# Side-chain swaps in a nanobody against archaeal transcription factor E

Target, transcription factor E from Archaea: MVDLNDPVIKGYFINLVGEEGFKVVEKMPEGEVTDEKIAEVTGVLLNIVRRTLFILYENRLAVYRRVRDTDSGWLTYLWRLDLGNL

Starting nanobody, numbered sequentially rather than by an antibody scheme: QVQLVESGGGSVQAGGSLRLSCAASGSINDDYDLGWFRQAPGKEREGVAALVLWPRDTYYANSVKGRFTVSLDNAKNTVYLQMNSLKPEDTALYYCAARVSVQDSSGRVISFDYWGQGTQVTVSA

Co-folded model of the target and the binder:
Amino acid sequence: MVDLNDPVIKGYFINLVGEEGFKVVEKMPEGEVTDEKIAEVTGVLLNIVRRTLFILYENRLAVYRRVRDTDSGWLTYLWRLDLGNL
Amino acid sequence: QVQLVESGGGSVQAGGSLRLSCAASGSINDDYDLGWFRQAPGKEREGVAALVLWPRDTYYANSVKGRFTVSLDNAKNTVYLQMNSLKPEDTALYYCAARVSVQDSSGRVISFDYWGQGTQVTVSA
């Protein structure tokens, strides 16, 4: 649906999240995924992944849901892109 | 390394209040999630409340929502759990916990959990 190879779309994202942040948008796994997994798959540093996700979330381009990890008792945050109204 | 020391536990009648404190050695930063857990006799340990520093979220178990409040004082490196309207079923050993995540050189993320020794809360009918 959204074409990330379109120069206008690419320019928008690079201005919004930077070159490294655009790697997150471009290479993020399909489905719902943790920030840690995104960092592992994309090769982008975790703090940059987190900054990128927060910016995307503030702009309604990403969403998350909370899941309780029954083994640790801590919450896990599952992220996905939400690019439908771009 | 993080060391966590709880205080503020004690005995109280139902309907009362207590404030638990958890002093942390070292700096608390964006890499730490902070939480309160409890374990009653004969039961498994359960998560009670958490401050998730990223994405800056606060969690409460349904059994304590509206009665308990977790907060952080960065200047004192201290996490608090304010417990109001206490019930006998809140009787448990309460633990402060921290989770830190680091990324190794291969890009793999590793998590470490740190636990305090616990402080007892006893609520009498």

All structures and binding outcomes here are computational estimates, and none has been measured.

## 1. G107F

Binder Gly107, in CDR3, only grazes target Glu40. The swap to phenylalanine is predicted to destabilize the complex greatly, so the starting design remains the running best. The mutant cannot be placed reliably on the target. The loop may need glycine's flexibility, or it may lack room for a ring.

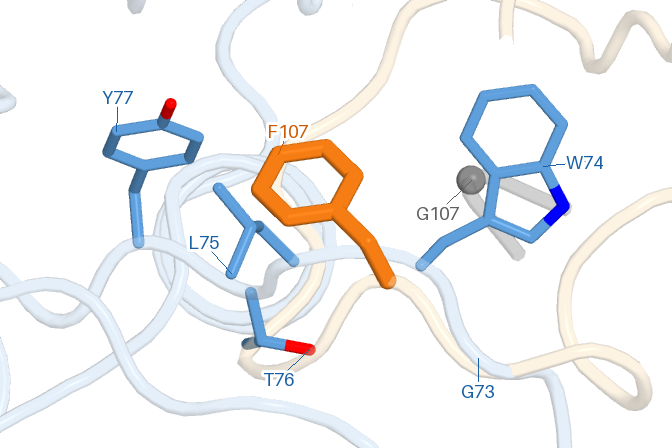
G107F laid onto the earlier design's pose, with the old side chain gray, the new one orange and target Gly73 through Tyr77 blue. In every panel, a dashed line is a polar contact in that particular model; only those that persist from model to model count as bonds in the text.

## 2. S101T

Binder Ser101, in CDR3, hydrogen-bonds to target Glu36. As a result of S101T, predicted affinity increases, and the mutant becomes the running best. Threonine keeps the bond and also rests against Glu36, while binder Gln103 gains contact with target Leu45. The added methyl group probably improves the fit without sacrificing the hydroxyl.

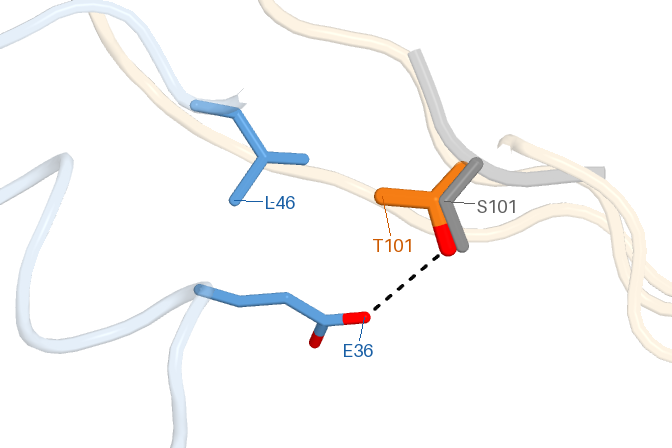
S101T with target Glu36 and Leu46.

## 3. Q103R

Binder Gln103, in CDR3, lies against target Leu45 and hydrogen-bonds to the backbone of target Leu46. With arginine here, the nanobody is predicted to bind more loosely, and the swap is dropped. Arginine merely brushes target Ala39, and binder Val109 loses its backbone hydrogen bond to target Glu40. The longer, charged side chain seems unable to reproduce the amide's fit.

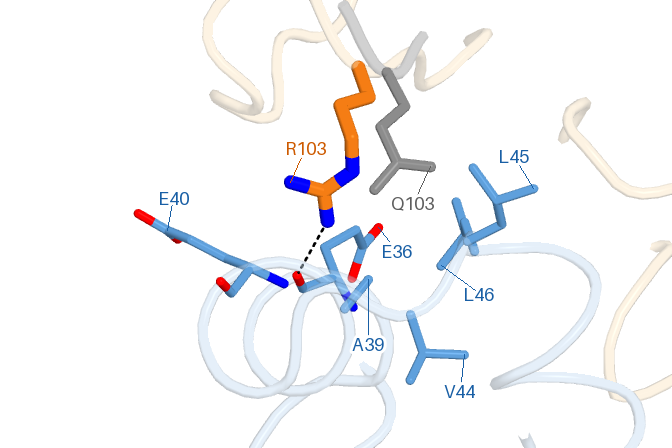
Q103R with target Ala39, Glu40, Leu45 and Leu46.

## 4. D33G

Binder Asp33, in CDR1, sits against target Trp74. Weaker binding is computed for D33G, so aspartate stays. Glycine hardly reaches the indole ring, and binder Tyr59 loses contact with target Arg66. Although charged, aspartate apparently serves as part of a wall around the tryptophan.

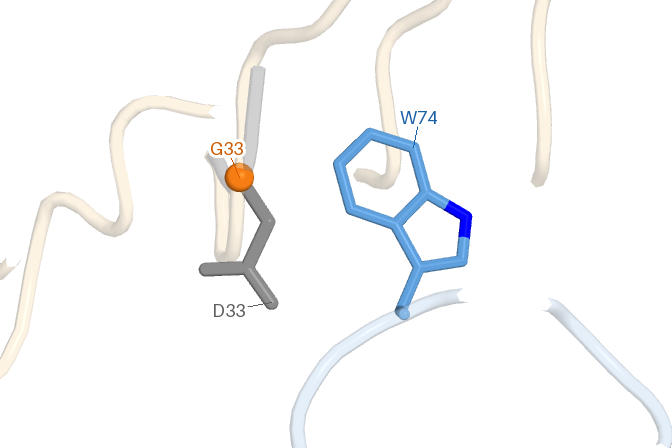
D33G with target Trp74.

## 5. R99Y

Binder Arg99, in CDR3, also flanks target Trp74. The prediction for R99Y reads as a large loss in affinity, and the running best stands. No dependable pose emerges. Arginine can lay its flexible chain and flat guanidinium group along an indole, a fit that a rigid tyrosine ring may be unable to copy.

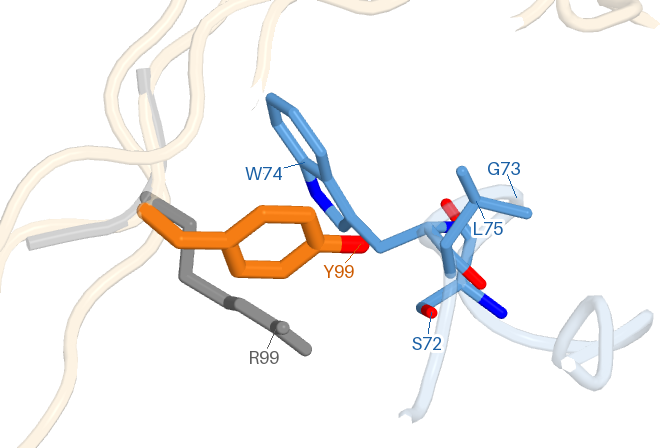
R99Y laid onto the earlier design's pose, with target Ser72, Gly73, Trp74 and Leu75.

## 6. D104L

Binder Asp104, in CDR3, has no lasting contact with the target. The swap to leucine leaves the predicted stability of the complex about unchanged and is not carried forward. Leucine finds no steady partner either, and binder Tyr59 loses contact with target Arg66. A greasier side chain presumably offers little where it has nothing to touch.

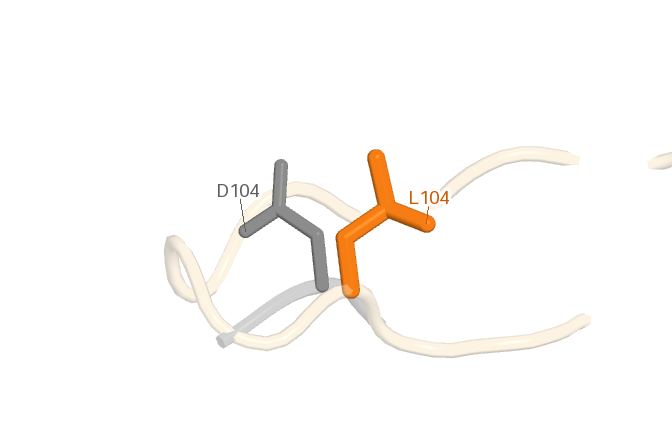
D104L, with no target residue near enough to draw.

## 7. D57E

Binder Asp57, in CDR2, forms a salt bridge with target Arg66 and both touches and hydrogen-bonds to target Tyr77. With D57E, computed affinity decreases, so aspartate is retained.

Glutamate preserves these interactions and also leans on Arg66. However, backbone hydrogen bonds disappear between binder Thr58 and target Arg66, and between binder Asp30 and target Arg50. Accommodating the extra methylene probably shifts the neighbouring loops, suggesting that length matters even when charge is conserved.

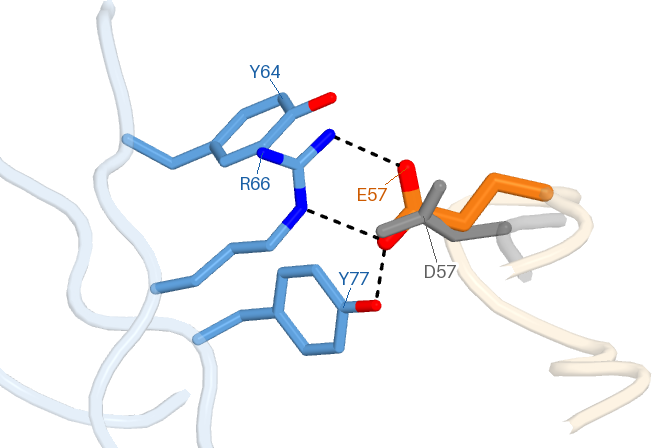
D57E with target Tyr64, Arg66 and Tyr77.

## 8. R99G

This swap removes the side chain that binder Arg99 lays against target Trp74. The mutant is predicted to bind far more loosely and is discarded. Its position on the target is uncertain. Since both glycine and tyrosine fare badly, the site seems to need something of arginine's particular reach, shape or charge.

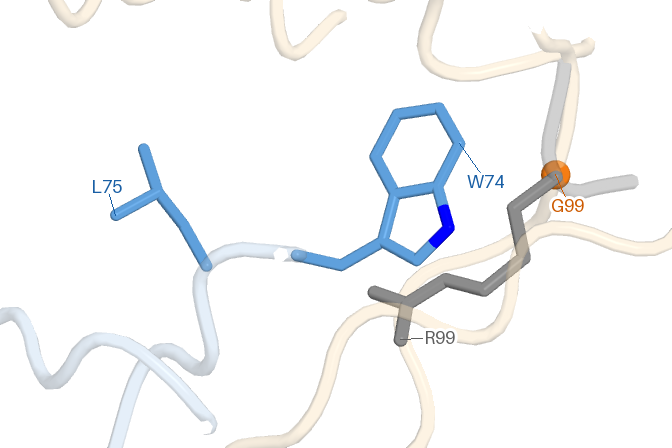
R99G laid onto the earlier design's pose, with target Trp74 and Leu75.

## 9. Q103I

Isoleucine replaces binder Gln103, which touches target Leu45 and bonds to the backbone of target Leu46. The computation gives weaker binding, and glutamine stays. Isoleucine touches Leu46 but has no side-chain hydrogen bond to offer. Binder Val109 also loses its backbone bond to target Glu40, and binder Tyr59 its contact with target Arg66. Together with Q103R, this points to a preference for a neutral, polar side chain of glutamine's length.

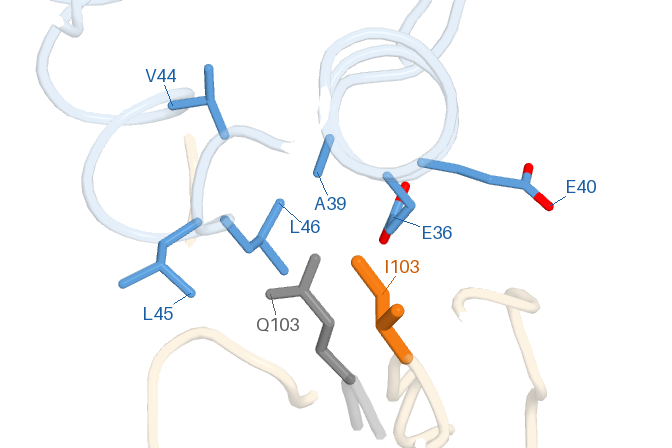
Q103I with target Glu40, Leu45, Leu46 and their neighbours.

## 10. G35L

Binder Gly35, in CDR1, lies just within reach of target Trp74. A large loss in affinity is the expected result of G35L, and the swap is rejected. The model settles on no trustworthy pose. Glycine's lack of a side chain probably leaves space for the tryptophan that leucine would occupy.

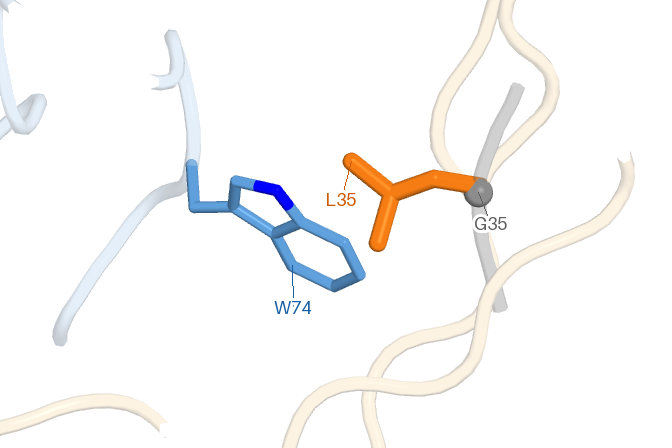
G35L with target Trp74.

## 11. T58A

Binder Thr58, in CDR2, makes a backbone hydrogen bond to target Arg66. The swap to alanine destabilizes the modelled complex, so threonine remains. The backbone bond survives, while neighbouring Tyr59 on the binder loses contact with Arg66. That contact also vanishes in D104L at no clear cost, so the contacts alone do not explain this result.

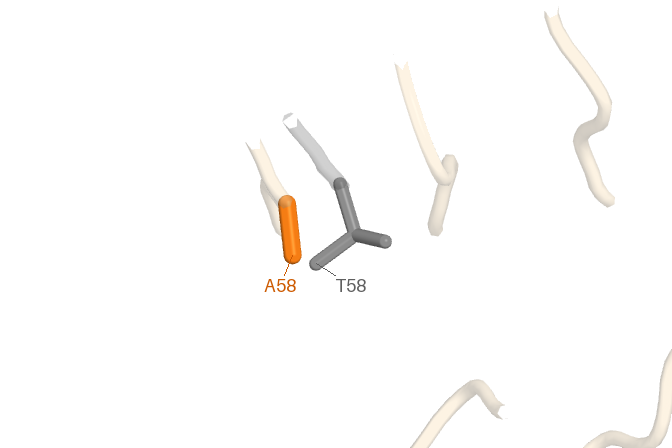
T58A, with no target residue close enough to show.

## 12. A97I

Binder Ala97, at the base of CDR3, meets target Trp74. As a result of A97I, predicted affinity falls sharply, and the running best is unchanged. The mutant has no reliable bound arrangement. A branched side chain probably crowds a space where a methyl group just fits.

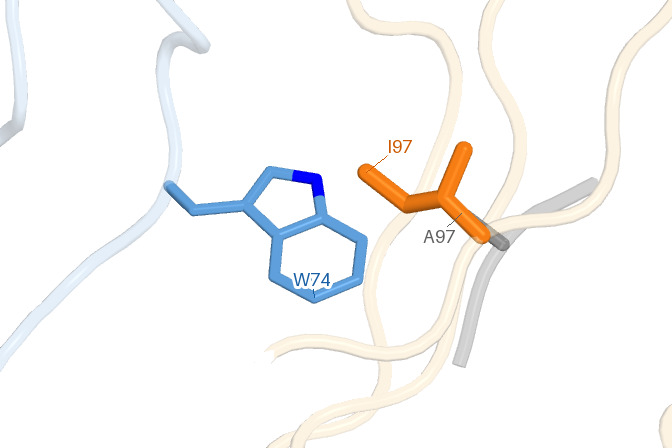
A97I with target Trp74.

## 13. A97F

Phenylalanine now replaces binder Ala97 beside target Trp74. This mutant is modelled as binding much more loosely and is set aside. The new ring does touch Trp74, as does binder Ala50 now, while binder Tyr59 loses contact with target Arg66. Both larger residues tried here do poorly, which suggests that bulk disturbs the seating of the tryptophan even when contact persists.

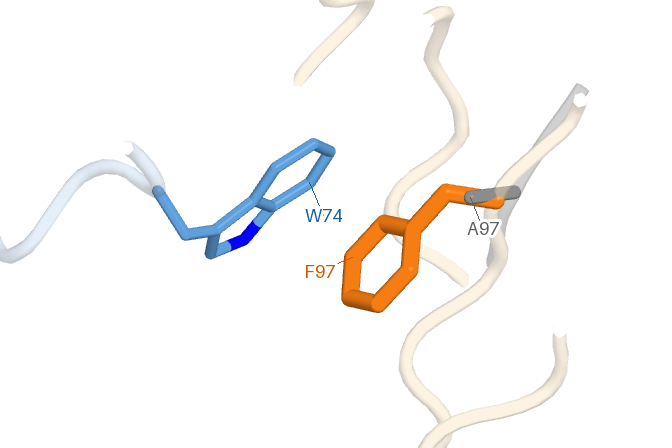
A97F with target Trp74.

## 14. V109L

Binder Val109, in CDR3, touches target Glu36 and Glu40 and makes a backbone hydrogen bond to the latter. Tighter binding is computed for V109L, which joins S101T in the running best.

Leucine keeps the contact with Glu36 and exchanges Glu40 for target Leu46, while binder Arg56 comes to rest on target Phe54. Several polar links are lost: the backbone bond of binder Asp30 and the salt bridge of binder Asp31, both to target Arg50, and the backbone bond from binder Thr58 to target Arg66. The new packing, including leucine against leucine, apparently outweighs them.

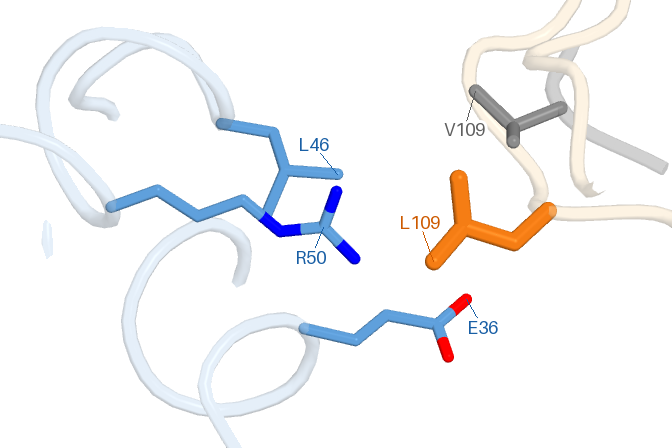
V109L, with the old binder laid onto the new pose beside target Glu36, Leu46 and Arg50.

## 15. N29D

Binder Asn29, in CDR1, makes no persistent contact with the target. The prediction for N29D points to a large loss in affinity, so asparagine is kept. Aspartate has no steady partner either. The links from binder Asp30, Asp31 and Thr58 lost with V109L return, and binder Arg56 leaves target Phe54. These changes do not readily explain so large a loss, though another negative charge beside Asp30 and Asp31 might strain the loop.

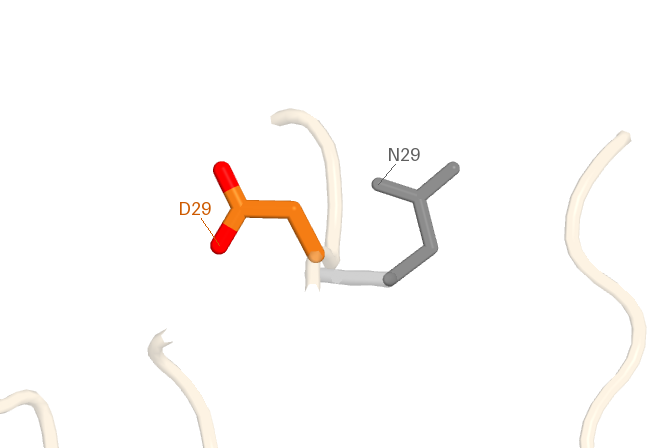
N29D, with the old binder laid onto the new pose and no target residue near enough to draw.

## 16. V52Y

Binder Val52, in CDR2, rests against target Tyr77. V52Y is predicted to destabilize the complex and is not adopted. Tyrosine touches target Trp74, Leu75 and Tyr77 and hydrogen-bonds to the Leu75 backbone, while binder Thr101 regains a bond to target Glu36 that has lapsed in the running best. However, binder Trp54 parts from target Leu53 and Trp79, and binder Tyr59 from target Arg66. The large ring seems to win its own contacts by displacing more valuable ones.

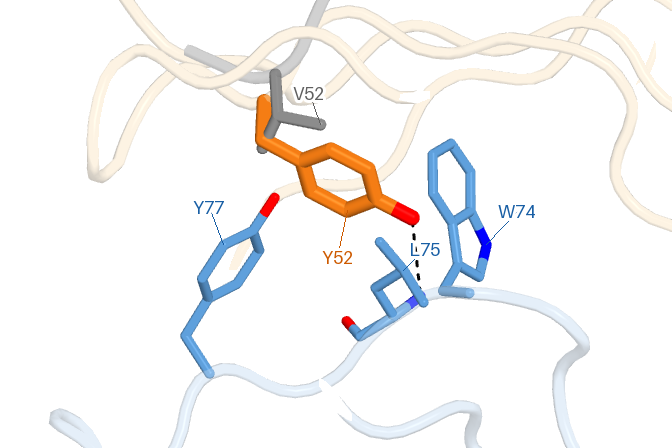
V52Y with target Trp74, Leu75 and Tyr77.

## 17. L109A

Binder Leu109 spans target Glu36 and Leu46. With alanine in its place, computed affinity drops steeply, and leucine stays. Alanine reaches only Glu36. Hydrogen bonds appear from binder Trp54 and Gln103 to the target backbone at Arg50 and Leu46, respectively, but apparently do not compensate. The results for alanine, valine and leucine together suggest that nonpolar reach to Leu46 is what counts here.

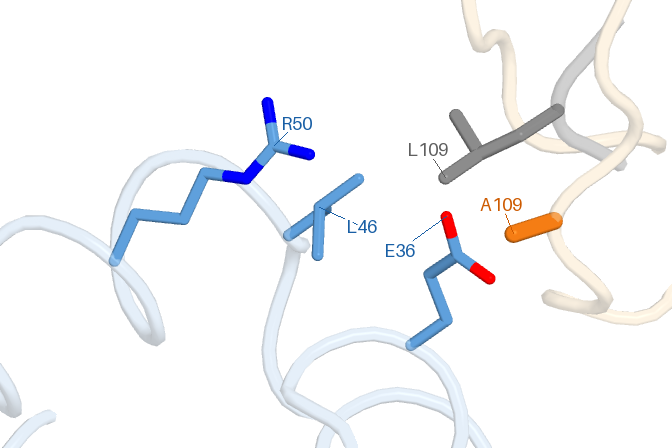
L109A with target Glu36, Leu46 and Arg50.

## 18. P55L

Binder Pro55, in CDR2, nestles among target Tyr64, Tyr77 and Trp79. With leucine here, the nanobody is predicted to bind far more tightly, and this mutant becomes the running best.

Leucine touches the same aromatic residues. Elsewhere, binder Arg99 gains a hydrogen bond to the backbone of target Leu75, binder Thr58 recovers its backbone bond to target Arg66, and binder Thr101 bonds again to target Glu36. Leucine may fill the aromatic patch more completely, and removing proline's backbone constraint may let the interface settle.

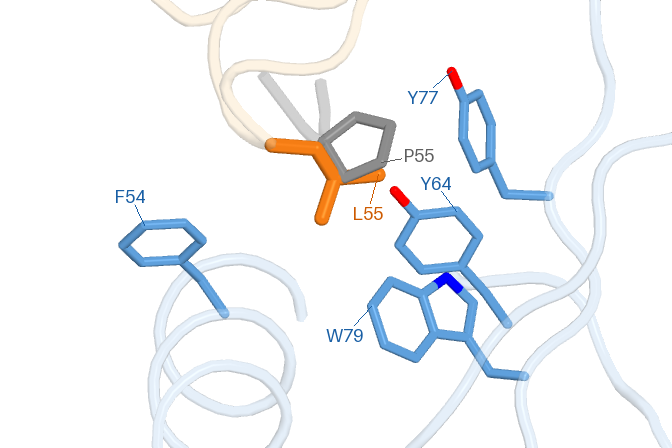
P55L with target Phe54, Tyr64, Tyr77 and Trp79.

## What the target wants from a binder

The best design overall is S101T+V109L+P55L. It is predicted to bind far better than the starting nanobody, and its interface is modelled with confidence.

Final sequence: QVQLVESGGGSVQAGGSLRLSCAASGSINDDYDLGWFRQAPGKEREGVAALVLWLRDTYYANSVKGRFTVSLDNAKNTVYLQMNSLKPEDTALYYCAARVTVQDSSGRLISFDYWGQGTQVTVSA

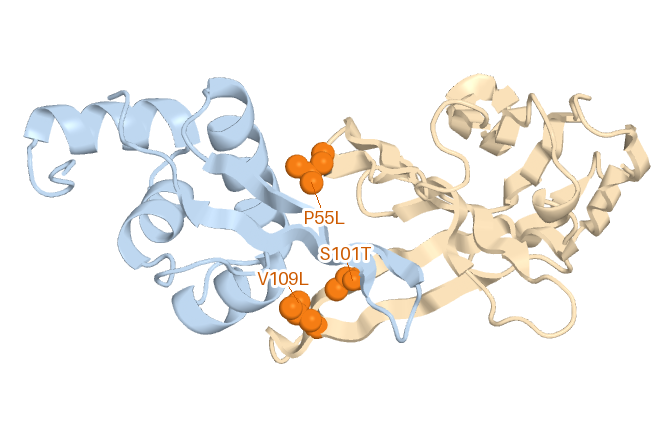
The whole final complex, with the target pale blue, the binder pale orange and the side chains of S101T+V109L+P55L as orange spheres.

The predictions favor a fitted pocket for target Trp74. Binder Asp33, Phe37 and Arg99 line it, while small residues at binder positions 35 and 97 appear to leave room for the ring.

At target Tyr64, Tyr77 and Trp79, they favor nonpolar side chains of matched size: leucine at binder position 55, alongside Trp54 and a compact Val52. Binder Asp57 supplies a short acidic side chain that bonds to both tyrosines and pairs with target Arg66. Next to it, threonine is preferred to alanine at position 58, and binder Tyr59 lies against target Arg66, Arg68 and Leu75.

Around target Glu36, Leu45 and Leu46, the favored binder residues are Thr101 for its hydroxyl and methyl groups, Gln103 for its amide and Leu109 for its nonpolar reach.

The predictions argue against adding bulk at binder positions 35, 52, 97 and 107, trimming side chains at 33, 58 and 109, lengthening Asp57, replacing Arg99 or Gln103, and placing aspartate at 29. They do not reliably reward extra hydrogen bonds or salt bridges when close packing is lost in exchange.